A nanobody against Fe2+ transport system protein A

The starting design is a nanobody that sits against a helix and neighbouring loops of bacterial Fe2+ transport system protein A, using its framework as well as its three CDR loops. All structures and binding effects described here are computed rather than measured.

Target sequence: MAHAERQCDDCPALIDEECKVNGMVTLSSYRPGETGTIAQVCGNPEFRLRMMEMGFIRGTQVKVVKFAPLSDPIEFLIKGYHVTLRRDQANNIIMNQPEKAA

Starting nanobody: EVQLVESGGGLVQPGGSLRLSCAASGGTSSYNIWGWFRQAPGKEREFVAAIVSERGKTAYADSVKGRFTISADNSKNTAYLQMNSLKPEDTAVYYCAKESPRNGFDWGQGTLVTVSS

Here is the predicted structure of the unmutated complex.
């Protein structure tokens, strides 16, 4: 959490369903065993509502547990619970940049 | 920056009702999701309810479905949580949250709800 605040300050103006910003890391790029902190959730309002309900909100730590046998969906550990998301769903979740890259 | 002020918390007997309010001031946001979370002593903050704008979809934690109702009034920039059939396990500090472009969500300072005989 010592990372300087470089969140997607233009995300609300850029996209409704996905976030694509140069240098941004999404949850879908994480590999099993990696942990990160959520910077912002993008996508349409219904998707953002679902993510909020499941605890995918700014500041929450999430860990990739494993990929399903067909590489999709992905299982995550968040707030002590296991949750599965498809890769296209995880691609809407912007992660804080680690200081030394993940 | 949006400031959120919760009100309506208090002491209530089991089976009773309370209505929480969350008024937002300052700043503007094109995002319209309001949420309520709660944190009981010694526990992690948990999701309670959320609504997309005043007419949009709602979501509720299983533990409150059928007893709590979230609503919003955009003209007053206010969200509400109607809590009926309250139980001792509903005792917590309740936090309002509103979606914000820069911070993800803005949070209130919380209002205490105690359900006790």

Residues are numbered sequentially along each chain, not by an antibody scheme. The binder's F37, F47, F105 and W107 cover a hydrophobic patch formed by target M52 and I57, while its I33, V52 and A59 gather around target L49 on the helix. Salt bridges join binder E99 to target R48 and binder K57 to target E46. The binder's N103 and R45 make backbone hydrogen bonds to target R58 and K79, respectively. Each mutant is made from, and compared with, the best design so far, called the incumbent.

The first mutant pairs R102Y with N103G in CDR3 and is predicted to leave binding about the same. The arginine only grazes target D9, and the tyrosine does no more at target Q40 and R58. Glycine gives up the backbone hydrogen bond to target R58. The two changes may each be harmless or may offset one another. The starting design remains the incumbent.

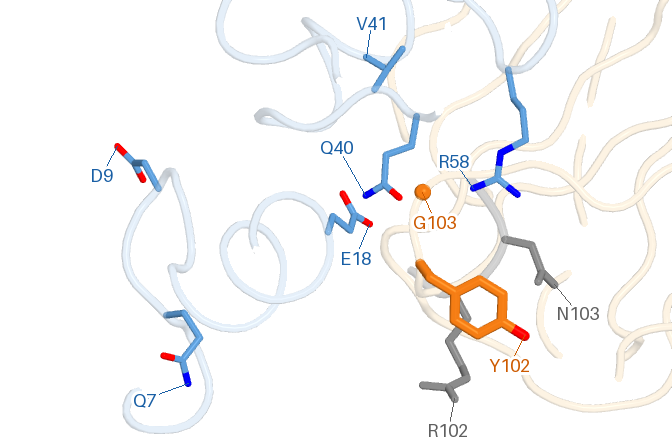
R102Y and N103G near target D9, Q40, V41 and R58, with old side chains in gray, new ones in orange and target residues in blue. Dashes in these pictures mark polar contacts in a single prediction; only those that persist from model to model count as bonds in the text.

E99H, also in CDR3, is predicted to destabilize the complex severely and is dropped. The glutamate lies against target R48 and pairs with its charge, whereas the histidine mutant cannot be placed reliably on the target. A mostly neutral ring is presumably a poor substitute for a carboxylate beside arginine.

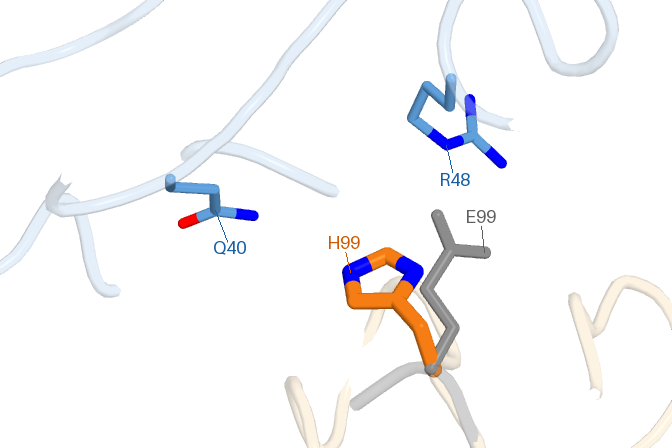
E99H, laid onto the earlier pose, with target Q40 and R48.

Together, the CDR3 changes P101W and R102Y are predicted to improve binding, and this mutant becomes the incumbent. Where proline only brushes target Q40, tryptophan rests against it and forms a hydrogen bond. The tyrosine now settles among target D16, C19, V41 and R48, hydrogen bonding to D16 and pairing backbone to backbone with V41. Binder N103 gains contact with target V41 and a hydrogen bond to the backbone of R48, and binder K57 reaches target L49. Aromatic rings with polar groups seem to suit this partly polar surface, although neither change can take the credit alone.

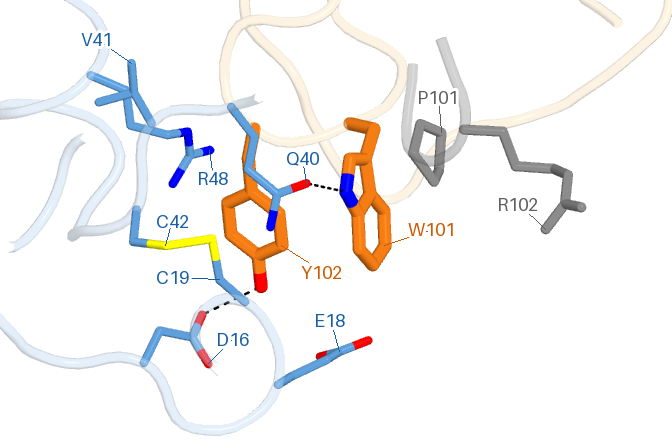
P101W and R102Y with target D16, C19, Q40, V41 and R48, the old binder laid onto the new pose.

Y102N is predicted to impair binding greatly, so tyrosine stays. With the ring that spans target D16, C19, V41 and R48 removed, no dependable arrangement of the complex emerges. Asparagine can form hydrogen bonds but is probably too small to cover the same surface.

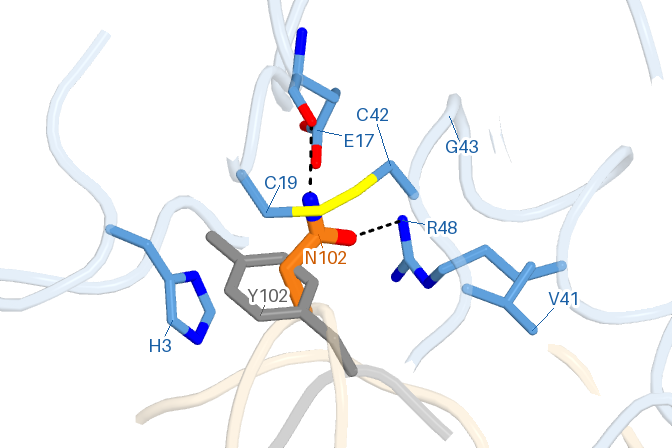
Y102N with target C19, V41, C42 and R48.

At the next position, N103W is predicted to destabilize the complex sharply and is discarded. The asparagine fits against target V41 and R48 and hydrogen bonds to the target backbone at R48, F56 and R58. The mutant's placement is uncertain, but an indole may simply be too bulky for so enclosed a site.

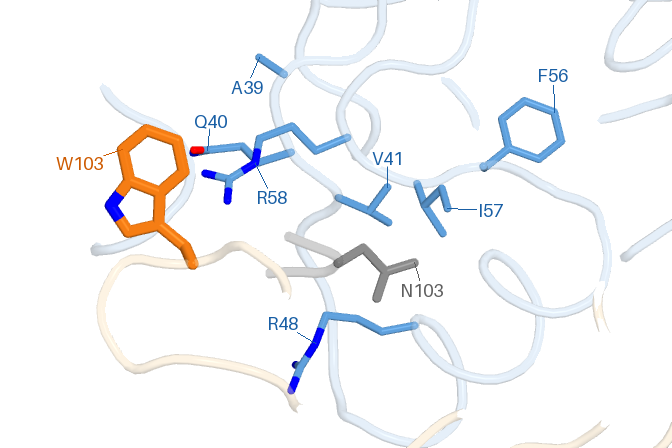
N103W, laid onto the earlier pose, with target V41, R48, F56, I57 and R58.

A mutant combining V52I in CDR2 with S100G in CDR3 is predicted to impair binding and is not kept. Isoleucine retains the valine's contacts with target P45 and L49 and adds E46, while neither residue at binder position 100 touches the target consistently. The nanobody shifts, however, and the hydrogen bonds from its W101 to target Q40 and its Y102 to target D16 disappear. Extra bulk against the helix or a looser CDR3 could be responsible.

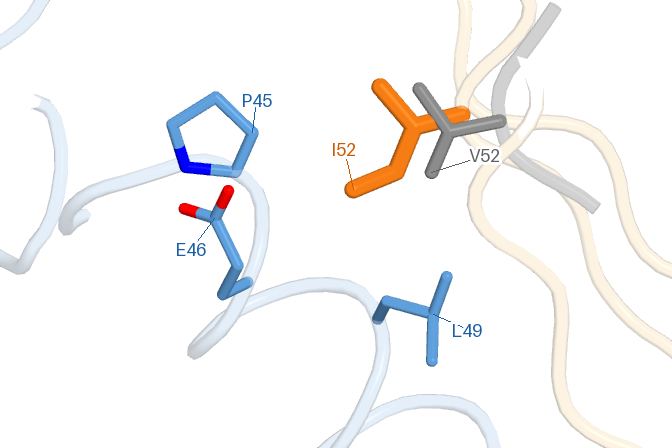
V52I with target P45, E46 and L49.

Y31Q in CDR1 has essentially no predicted effect on binding, and the incumbent stands. Tyrosine and glutamine both merely skim target R48, which suggests that neither contributes much from this position at the rim.

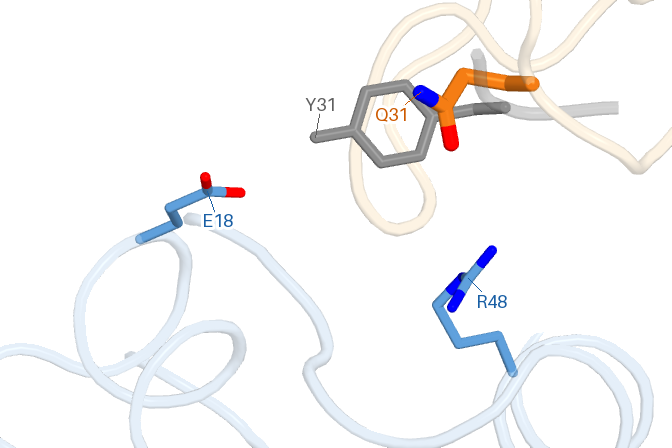
Y31Q with target E18 and R48.

N103G, now made alone, is predicted to impair binding severely and is rejected. Glycine has no side chain to fill the space by target V41 and R48 or to bond to the target backbone, and the mutant finds no convincing pose. The same change was tolerated in the first mutant, so its cost appears to depend on the surrounding loop, which is now more closely engaged.

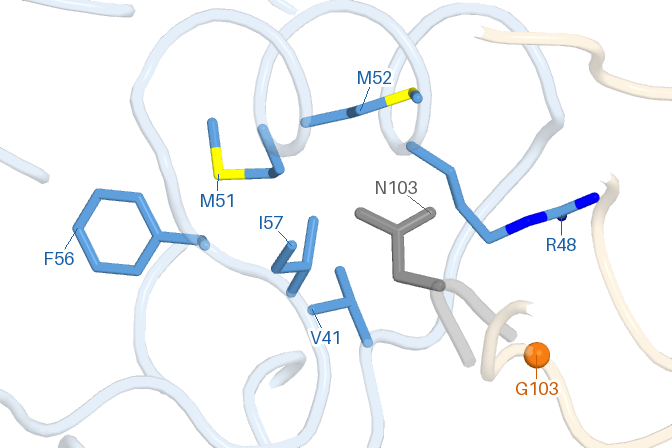
N103G, laid onto the earlier pose, with target V41, R48, M51, M52, F56 and I57.

The CDR1 change N32P is predicted to stabilize the complex and is carried forward. Asparagine has no lasting contact with the target, but proline lies against target P45 on the helix. Binder Y102 loses its contacts with target D16 in this model. The new nonpolar contact, perhaps helped by a stiffer CDR1, seems to outweigh that loss.

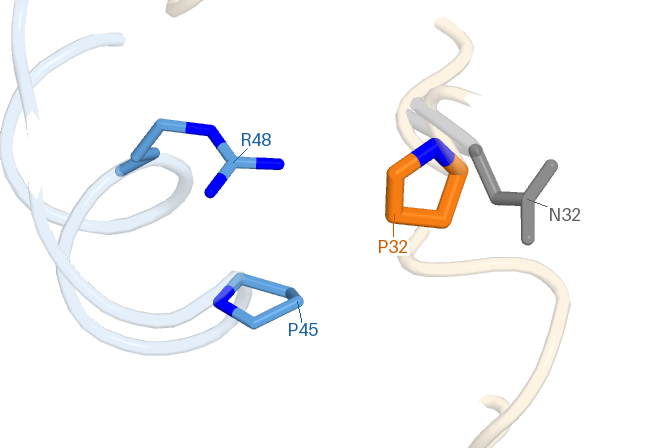
N32P with target P45 and R48, the old binder laid onto the new pose.

N103L is predicted to improve binding and joins the incumbent. Leucine forfeits the asparagine's hydrogen bonds to the backbone of target R48 and F56, yet keeps the backbone pairing with R58 and the contacts with V41 and R48. It also reaches target M51, M52 and I57. Elsewhere, binder W101 picks up target E18, while binder I33 leaves target L49. The site around the leucine is largely hydrophobic, and filling it with a medium-sized nonpolar side chain is apparently worth more than the polar bonds given up.

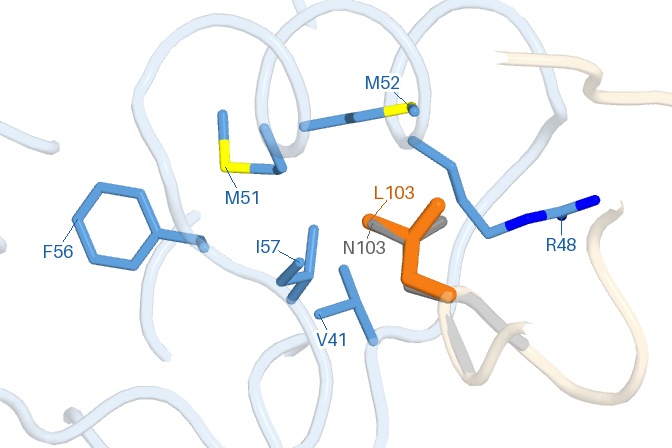
N103L with target V41, R48, M51, M52 and I57, the old binder laid onto the new pose.

Making Y31N and Y102N together is predicted to destabilize the complex, and both tyrosines are retained. Binder position 31 stays at the fringe of target R48. Binder N102 keeps the backbone bond to target V41 and finds a hydrogen bond to Q40, but lacks the tyrosine's contacts with target C19, R48 and D16, the last of which the incumbent has regained. Given the earlier result for Y102N alone, that change is the likelier cause.

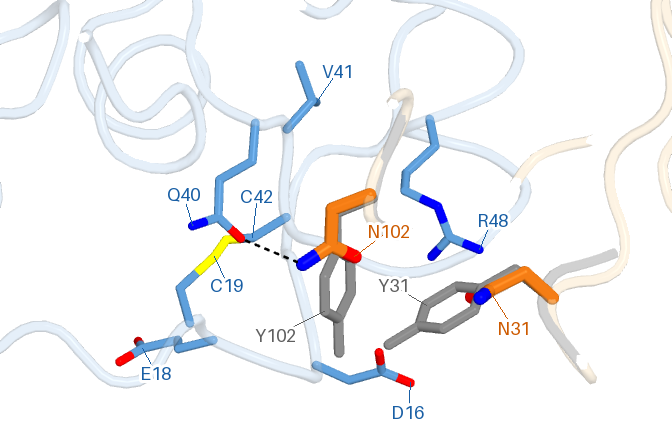
Y31N and Y102N with target D16, C19, Q40, V41 and R48.

The double change W101S and Y102S is predicted to impair binding greatly and is set aside. Binder S101 loses the tryptophan's hold on target E18 and Q40. Binder S102 still hydrogen bonds to target D16 and V41, but the ring's broad packing is gone. Hydrogen bonds alone seem unable to replace the surface that the two aromatic residues bury.

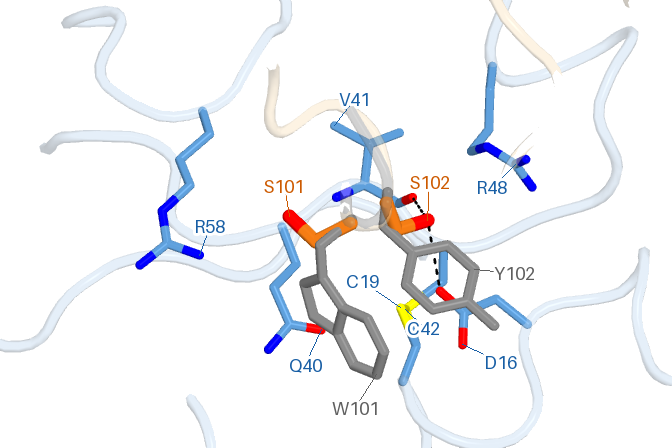
W101S and Y102S with target D16, C19, Q40, V41, R48 and R58.

G35V, at the end of CDR1, is predicted to destabilize the complex strongly, so glycine remains. Valine makes real contact with target M52, which glycine hardly reaches. But the nanobody moves, separating its F37 from target M52, its F47 from target E53 and its W101 from target E18. The glycine probably leaves room that the methionine needs to nest against the framework.

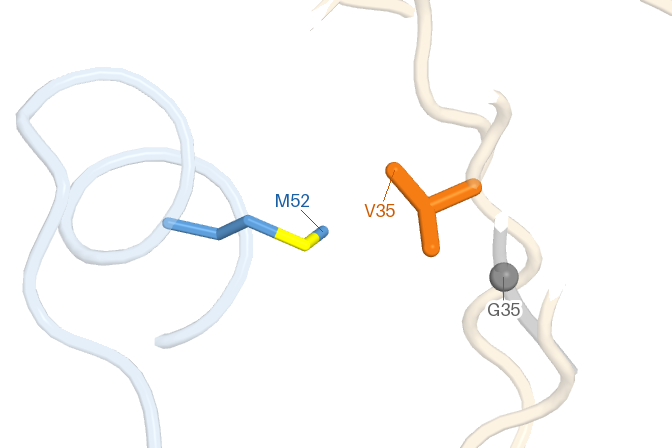
G35V with target M52.

Shortening a CDR2 side chain with V52A is predicted to impair binding severely, and the incumbent is unchanged. Valine touches target P45 and L49, whereas alanine holds no steady contact. The pose shifts, and binder W107 parts from target I57. Together with the isoleucine mutant, this suggests that valine is close to the size this spot accommodates.

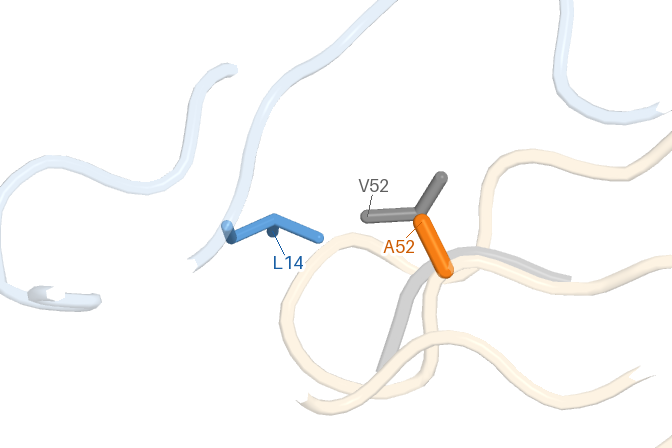
V52A with target L14, the old binder laid onto the new pose.

K57D in CDR2 and L103G in CDR3 are jointly predicted to destabilize the complex greatly, and neither is kept. Lysine's contact with target L49 gives way to a negative charge near target E46. Glycine vacates the leucine's hydrophobic site and loses the backbone bond to target R58, and the binder changes position. Charge repulsion and lost packing are both plausible causes, and this mutant does not separate them.

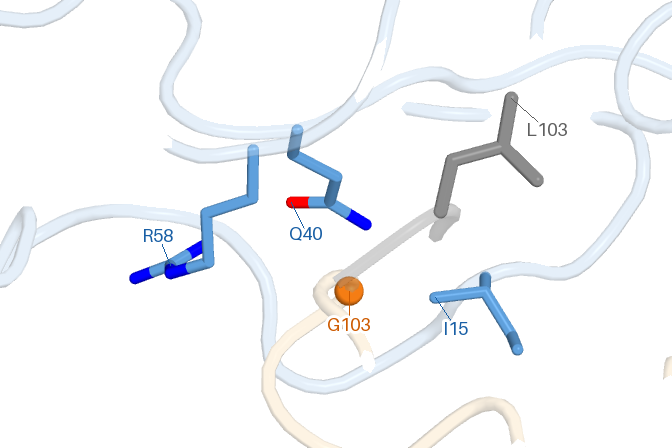
L103G with target I15, Q40 and R58, the old binder laid onto the new pose.

With K57T, predicted binding is about unchanged, and the incumbent keeps its lysine. Threonine preserves the contact with target L49, while binder R55 forms a salt bridge with target E46. A positive charge at binder position 57 thus appears dispensable, perhaps because a neighbour can supply one.

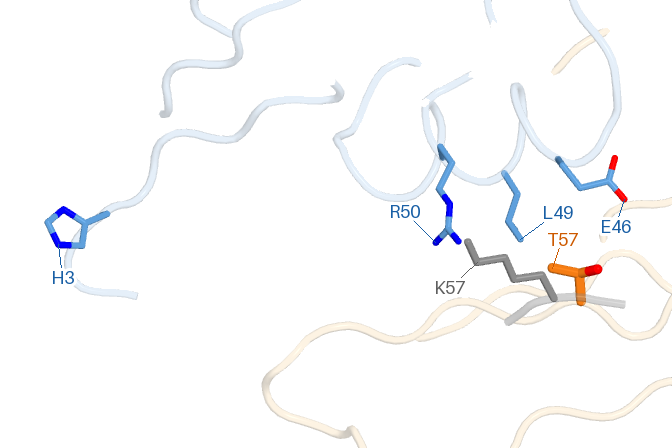
K57T with target E46, L49 and R50.

The combination of Y31R and Y102K is predicted to impair binding and is not adopted. Unlike the tyrosine it replaces, binder R31 engages target D16 and E18, forming salt bridges, though it also lies against the like-charged target R48. Binder K102 only grazes target Q40 and loses the tyrosine's whole network. Contacts of binder W101 with target Q40 and binder W107 with target I57 are lost as well. The new salt bridges apparently do not make up for these costs.

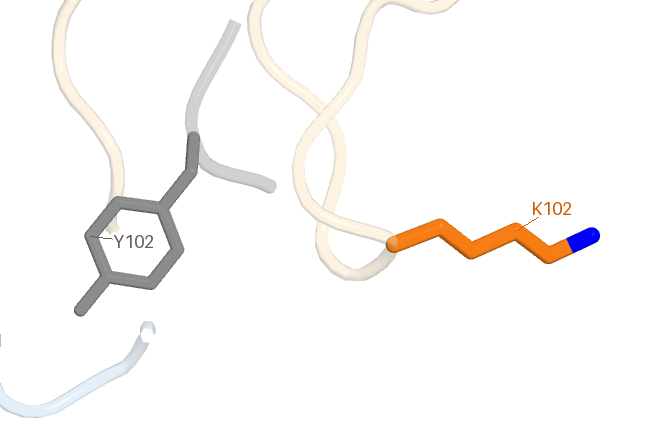
Y102K, the old binder laid onto the new pose, with no target residue close enough to be drawn.

The best design overall carries N32P, P101W, R102Y and N103L. Together these changes are predicted to improve binding greatly over the start, and the interface is modelled with confidence.

Final nanobody: EVQLVESGGGLVQPGGSLRLSCAASGGTSSYPIWGWFRQAPGKEREFVAAIVSERGKTAYADSVKGRFTISADNSKNTAYLQMNSLKPEDTAVYYCAKESWYLGFDWGQGTLVTVSS

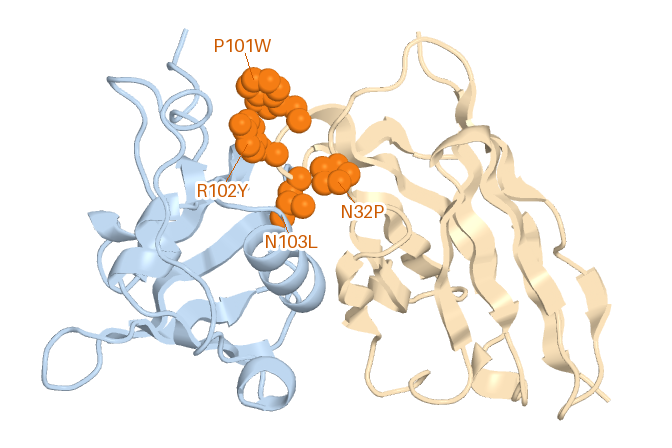
The whole final complex, with the target in pale blue, the binder in pale orange and the side chains that differ from the start as orange spheres.

The predictions favor a binder that covers the hydrophobic surface around target M52 and I57 and extends onto the strand at Q40 and V41. On the binder, F37, F47, F105 and W107 supply the aromatic core, and position 103 does best with leucine, a medium-sized hydrophobic residue. Binder positions 101 and 102 favor large aromatics that can also hydrogen bond. Along the helix, the preferred binder residues are an acid at 99 opposite target R48, proline at 32 against target P45, valine at 52 against target P45 and L49, and glycine at 35 beside target M52. Binder positions 31 and 57 each accept a neutral polar replacement.

The predictions argue against removing the binder's charge at 99, adding bulk at 35, shrinking 52, or putting glycine or tryptophan at 103. An acid at 57, near target E46, is suspect, though untested alone. They also disfavor trading the aromatic packing of CDR3 for small polar or charged side chains, even when hydrogen bonds survive or new salt bridges appear.